# Side-chain changes in a minibinder for a GAF domain-containing protein

A glutamate projects from a helix of the target, a GAF domain-containing protein from Alphaproteobacteria, and hydrogen-bonds to the backbone of a 68-residue minibinder. Around it lie nonpolar side chains, a tyrosine-bearing loop and several other acidic residues.

Target sequence: MPRHTYDPGGIAAVMAEASAEPGQPDTLFRAVDDLTRETVGHILFTVLANLPKSGEVERMHSSRPREYPLLGRKRMGPTPWGDRVLKDGRTWFGRNADDIRWAFPDHELILSLGCESCLNAPVRYDGRVLGVISVLGPEGAYEEEDLGLLALLTPYLVPPLLSAQTTPRSIS

Starting binder: MTEEEREEQRRMTRAFLKNPESFTEEQLAEFIPIFGELIAKIVLVWLRENGADPALIALVERRLAEFE

Predicted starting complex, target first:
């Protein structure tokens, strides 16, 4: 397949600036959140840490902290979504409300926010899935190519997700 | 900004990131006023790397100053 002309240099420059600033990991999480909002839009944006020993994910960043607070956990494995995204490290595109119901046990709250489509991009490192970018918006908000744009952002989340695995954000 | 304007901003942003060479400098000048801060920074990097007209670079720099 011929590649379209695409210059990731600007994205890299912006993310390098964010990576160098104080306030990590929150500075990087906010930069990815903001860039995603400006490019594809979202009702809800989260970064989830993968906790494979318990089959859970832990929310390390949320654009809607009242509804989806930090350090909230949910069990996402073993499920077909978890096998695809958390185990196999594959992207997922949920196109409508039925896909949301299929993927997420908390789908009622998700749908109540108006979220009827979803992009998931796993953060892969050293053969592991450290976490997932999760982008939710109304039906028709997203297209398959948006996953490719998110893939350019996931490497910048490796340091904060590794840090979260070795330095707890909350003791209790 | 209206919802229609936000949707147009996102459409133009996707198109630029996917294929920046498809944009003329006239088109970019027209859309610079509606780009958000991060997108404007990305556009600036691309313009500098591609030897764009200094007037267009200055327009992006003025847009970025609005976020300070």
């Amino acid at each position: 397949m011929p590649r379209h002309t695409y210059d990731p240099g600007g994205i890299a420059a912006v993310m390098a600036e964010a990576s160098a600033e104080p306030g990590q990991p929150d500075t990087l999480f906010r930069a990815v959140d903001d860039l995603t909002r400006e490019t594809v839009g979202h009702i809800l944006f989260t970064v989830l840490a993968n906790l494979p020993k318990s089959g859970e994910v832990e929310r390390m960043h949320s654009s809607r902290p009242r509804e989806y607070p930090l350090l909230g956990r949910k069990r996402m494995g073993p499920t077909p979504w978890g096998d695809r995204v958390l185990k196999d490290g594959r992207t997922w595109f949920g196109r409508n409300a039925d896909d949301i119901r299929w993927a997420f046990p908390d789908h009622e709250l998700i749908l109540s926010l108006g979220c009827e489509s979803c992009l998931n991009a796993p953060v892969r490192y050293d053969g592991r899935v450290l976490g997932v970018i999760s982008v939710l918006g109304p039906e028709g908000a997203y297209e398959e190519e948006d996953l490719g744009l998110l893939a350019l952002l996931t490497p910048y989340l490796v340091p904060p997700l590794l840090s979260a695995q070795t330095t707890p954000r909350s003791i209790s | 900004m209206t919802e229609e304007e936000r949707e147009e901003q996102r459409r133009m942003t996707r198109a630029f990131l996917k294929n920046p060479e498809s944009f003329t400098e006239e088109q970019l000048a027209e859309f610079i006023p509606i780009f958000g801060e991060l997108i404007a920074k990305i556009v600036l990097v691309w313009l500098r790397e591609n030897g764009a007209d200094p007037a267009l670079i200055a327009l992006v720099e003025r847009r970025l100053a609005e976020f300070e």

That glutamate is target E38, and it meets the start of binder helix 3, which continues across target G10, I11, A13 and V14. Binder helix 1 reaches target Y6, T39 and V40 and the acidic pair E143 and D146.

All structures and binding outcomes here are computed predictions, not measurements. Each mutant is made from, and compared with, the working design, meaning the best sequence so far.

## R14V

Binder R14, in helix 1, rests against target V40, hydrogen-bonds to the A141 backbone and forms salt bridges with E143 and D146. Following R14V, the complex shows impaired predicted binding.

Valine touches target Y6 and T39 but makes none of the polar contacts, and losing the positive charge probably matters. The starting design stays.

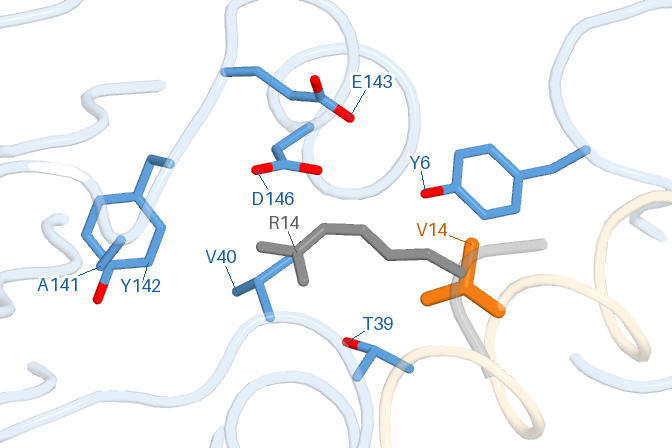
R14V near target Y6, T39, E143 and D146, with the old side chain gray, the new one orange and target residues blue. Dashes in these pictures mark polar contacts in a single prediction; the text goes by what most predictions agree on, which may be fewer bonds.

## R14K

This mutant puts lysine in place of the same salt-bridging arginine. Scoring R14K suggests essentially unchanged predicted binding.

Lysine keeps both salt bridges and trades target V40 and A141 for Y6 and T39. Retaining the charge seems enough to break even, and the change is not adopted.

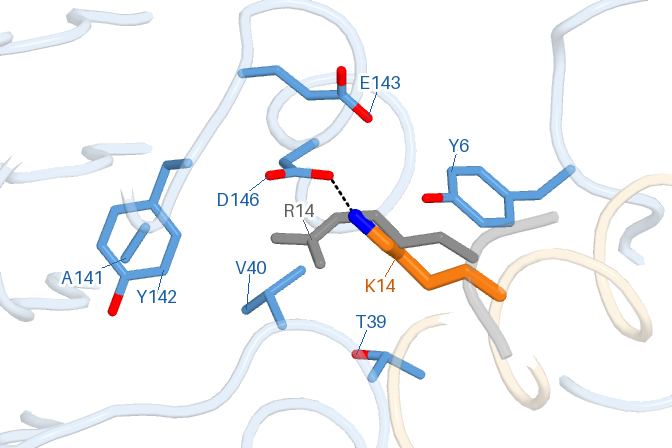
R14K beside target Y6, T39, V40, A141, E143 and D146.

## E21H

Binder E21 sits in a loop and has no lasting contact with the target. Should E21H be made, recognition of the target is expected to continue much as before.

Histidine finds no steady partner either, which may explain the indifference. E21 stays.

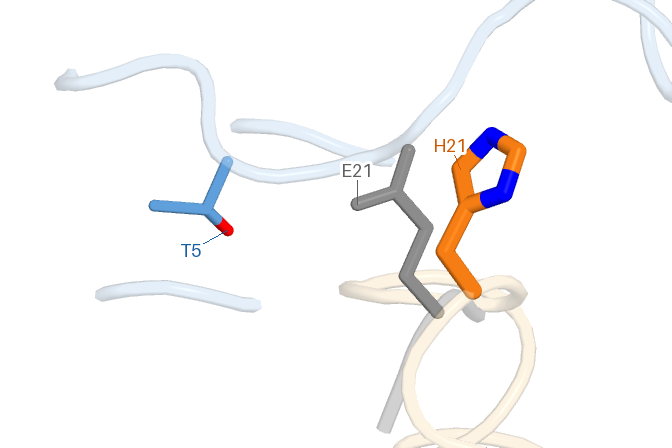
E21H with target T5.

## R14L

Leucine now replaces binder R14, the partner of target V40, A141, E143 and D146. Following R14L, the modelled complex shows weaker binding.

Leucine touches only target Y6, and binder T13 and L17 lose packing contacts. As with valine, hydrocarbon appears a poor substitute for a cation beside two carboxylates. The mutant is set aside.

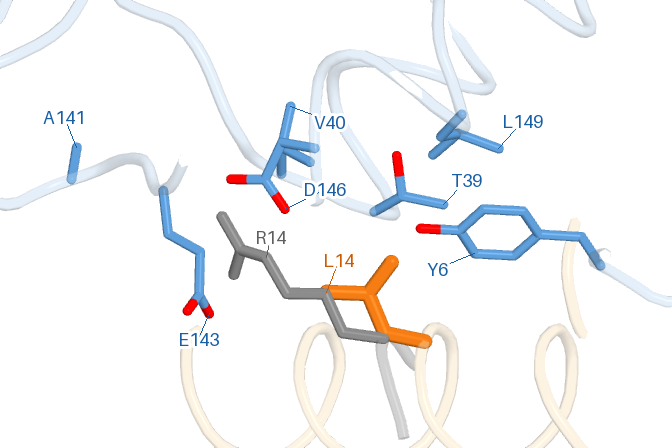
R14L among target Y6, T39, V40, E143 and D146.

## L47M

Binder L47 belongs to helix 3 but makes no steady target contact. Scoring L47M suggests about the same predicted binding.

Methionine also stays clear of the target, so the exchange presumably has little to act on. L47 is retained.

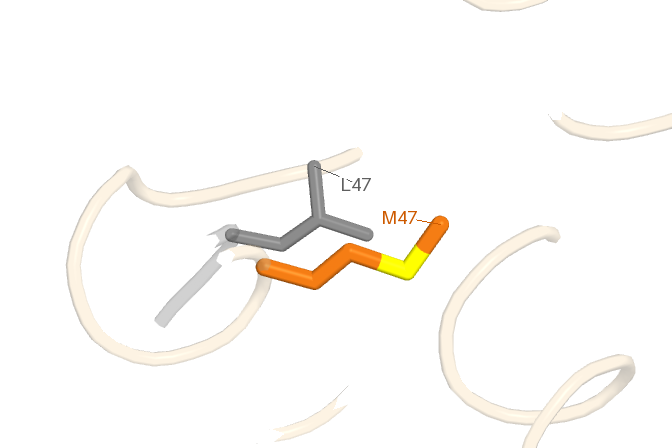
L47M, with no target residue near enough to draw.

## I39T

Binder I39, near the start of helix 3, leans on target E38 and hydrogen-bonds to it through the backbone. Should I39T be made, recognition of the target is predicted to improve.

Threonine keeps the backbone bond and adds a side-chain hydrogen bond to E38. A hydroxyl likely suits this carboxylate better than a nonpolar branch does. Meanwhile, binder R10 gains contact with E38, and binder R14 shifts to target T39, leaving V40, A141 and E143. This mutant becomes the working design.

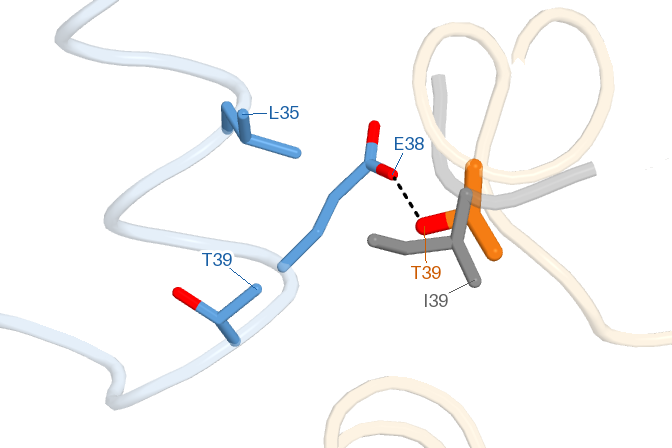
Binder I39T beside target L35, E38 and T39.

## G36A

Binder G36, in the loop before helix 3, only grazes target E38. Following G36A, the complex shows severely impaired predicted binding.

The mutant cannot be placed reliably on the target, so its contacts cannot be read. Glycine allows backbone angles and close approaches that other residues resist, and this loop may need either. G36 stays.

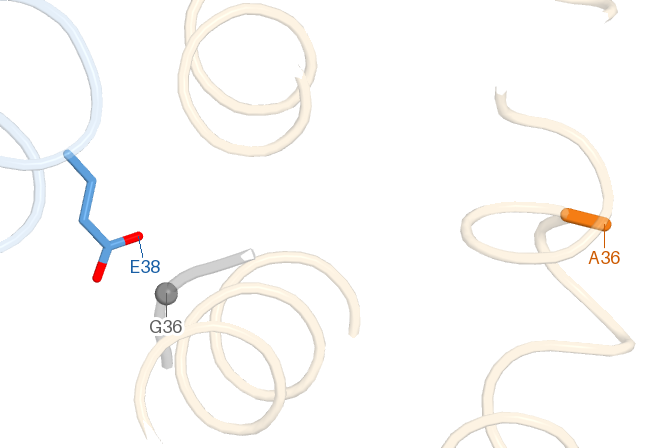
G36A laid onto the working design's pose, next to target E38.

## G36H

Histidine is a much larger replacement for the same glycine at the edge of target E38. Scoring G36H suggests far poorer predicted binding.

Histidine does lie against E38, and binder R14 gains a salt bridge to target D146, but binder R10 and T13 lose contacts along target residues 39 to 41. Since small and large substitutes both suffer, glycine itself is probably what matters. The change is dropped.

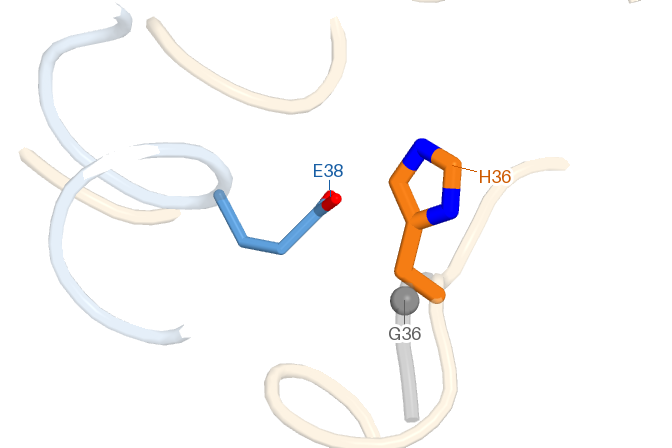
G36H alongside target E38.

## T39K

Binder T39 holds target E38 through both its backbone and its hydroxyl. Should T39K be made, recognition is expected to deteriorate sharply.

Despite its opposite charge, lysine makes no steady contact with E38, and the backbone bonds from binder E37 and L38 to that glutamate vanish too. A helix's first turn exposes amide groups that can cradle a carboxylate, and that geometry seems to count for more than charge. Threonine is kept.

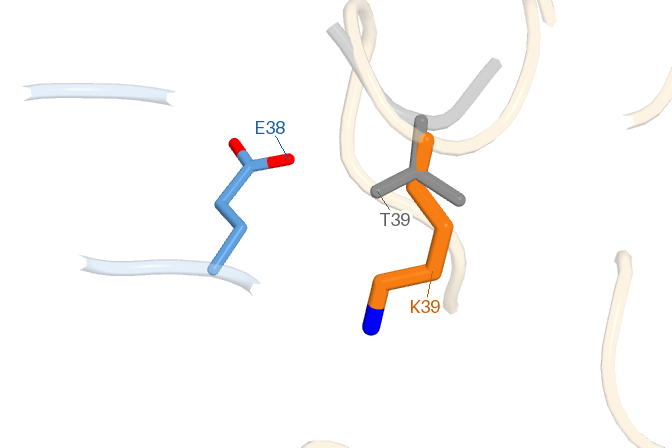
Binder T39K with target E38.

## R14T

In the working design, binder R14 lies against target T39 and hydrogen-bonds to its backbone. Following R14T, the complex shows reduced computed binding.

Threonine touches target Y6 and T39 without that hydrogen bond, and binder R10 loses target G41. Like valine and leucine, it is uncharged, which plausibly counts against it near the acidic pair. It is not carried forward.

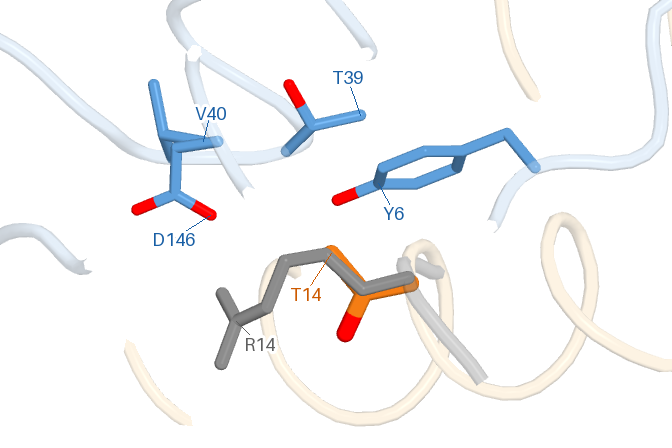
R14T near target Y6, T39, V40 and D146.

## R14K on the I39T background

Lysine again replaces binder R14, which this time starts out engaged with target T39. Scoring R14K here suggests better predicted binding.

Lysine contacts target Y6 and T39 and forms salt bridges with E143 and D146. Earlier it merely preserved those bridges, whereas now it restores them, a likely reason why the same change fares differently. The working design becomes R14K/I39T.

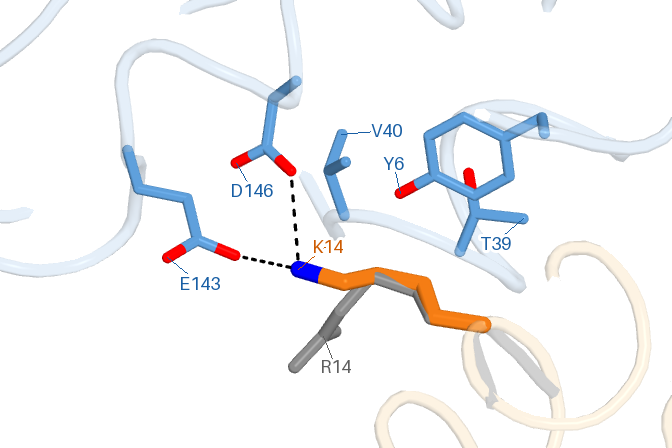
R14K with target Y6, T39, V40, E143 and D146.

## L38M

Binder L38, in helix 3, touches target V14 and D34 while its backbone bonds to E38. Should L38M be made, recognition of the target is expected to improve.

Methionine keeps all of this and also reaches target A31 and L35. Its longer, unbranched chain probably settles more fully between the two target helices. The change joins the working design.

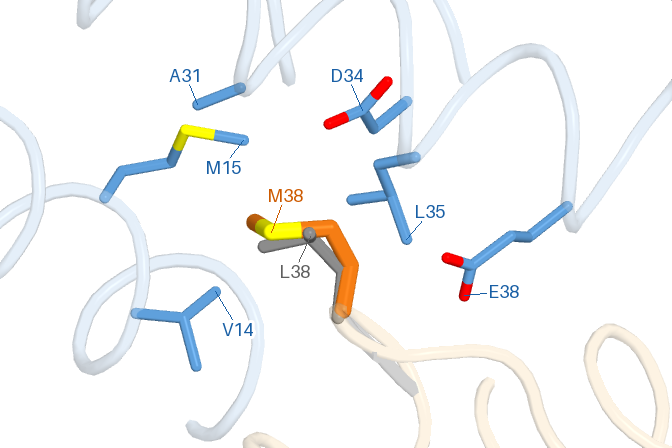
L38M among target V14, M15, A31, D34, L35 and E38.

## T13Y

Binder T13, in helix 1, just brushes target E38 and T39. Following T13Y, the modelled complex shows much weaker binding.

Tyrosine presses on both residues, but binder K14 loses target T39 and binder I42 loses target L35. The ring may be wedging into a space too narrow for it and disturbing the fit of both helices. T13 stays.

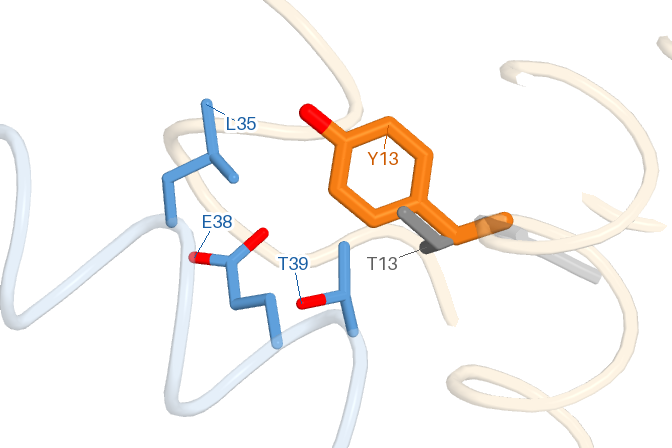
T13Y beside target L35, E38 and T39.

## L17Y

Binder L17, in helix 1, rests on target Y6 and shares a backbone-to-backbone hydrogen bond with D7. Scoring L17Y suggests greatly reduced predicted binding.

Tyrosine contacts target I11, L35 and T39 instead, giving up both Y6 and D7, and binder K14 also loses Y6. The new packing apparently cannot repay the lost hold on this target loop, so leucine remains.

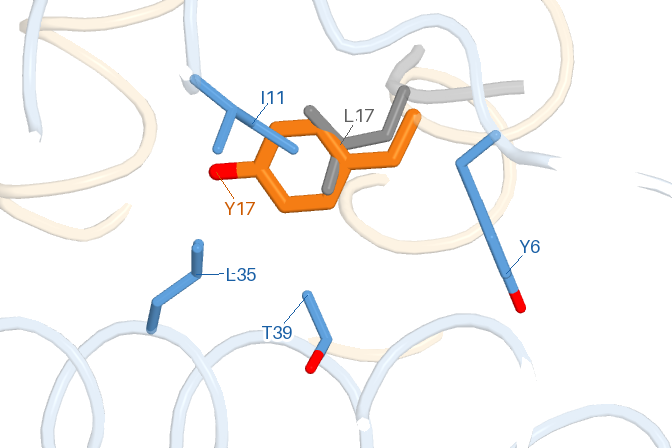
L17Y among target Y6, I11, L35 and T39.

## L17V

Valine is a smaller substitute for the leucine that meets target Y6 and D7. Should L17V be made, recognition is predicted to deteriorate.

Valine preserves both contacts, which may be why it costs less than tyrosine, but binder K14 again loses target Y6. Leucine's shape perhaps helps the two binder residues share that ring. The change is not kept.

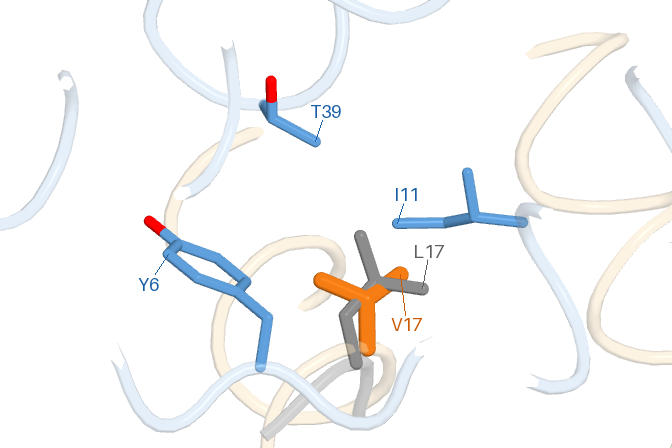
L17V near target Y6, I11 and T39.

## N19S

Binder N19 is a loop residue without a steady partner on the target. Following N19S, the complex shows practically unchanged predicted binding.

Serine makes no lasting contact either, so the position probably contributes little to the interface. N19 stays.

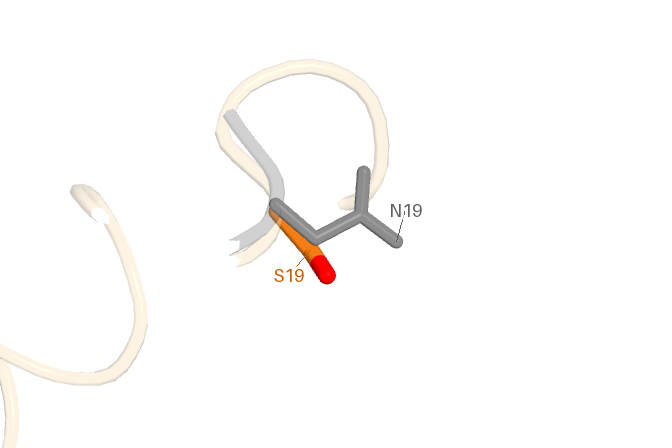
N19S, with no target residue within drawing distance.

## The final design and what the target wants

The best design overall is R14K/L38M/I39T. Its predicted binding is far better than that of the start, and its interface is modelled with confidence.

Final binder: MTEEEREEQRRMTKAFLKNPESFTEEQLAEFIPIFGEMTAKIVLVWLRENGADPALIALVERRLAEFE

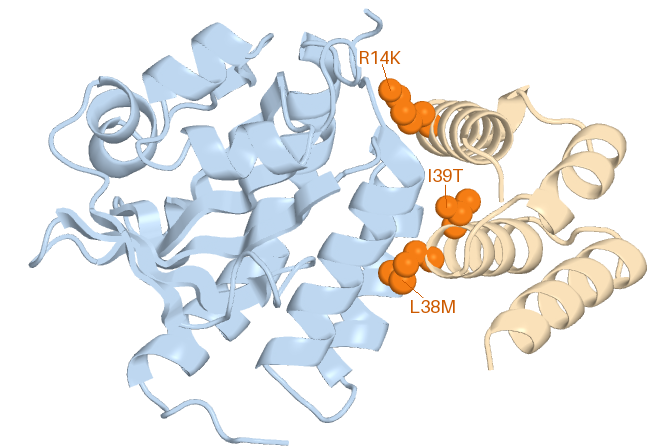
The whole final complex, with the target pale blue, the binder pale orange and the side chains changed by R14K/L38M/I39T as orange spheres.

The predictions favor a binder that surrounds target E38 with hydrogen bonds, from the backbone of binder residues 37 to 39 and from a threonine hydroxyl at 39. Next door, they favor a flexible nonpolar methionine at binder 38, reaching target V14, A31, D34 and L35. Binder I42 and V45 extend the nonpolar contact, though neither is varied here.

On helix 1, they favor a positive charge at binder 14 for target E143 and D146, with lysine preferred once I39T is present, and leucine at binder 17 against the target's Y6 and D7 loop. Binder R10 lies along target residues 38 to 41, and binder K18 touches target Y6 and pairs with E145, but alternatives to these two are untested.

The predictions disfavor uncharged residues at binder 14, tyrosine at 13, tyrosine or valine at 17, lysine at 39 and replacement of the glycine at 36. The changes tried away from the interface, at binder 19, 21 and 47, make little predicted difference.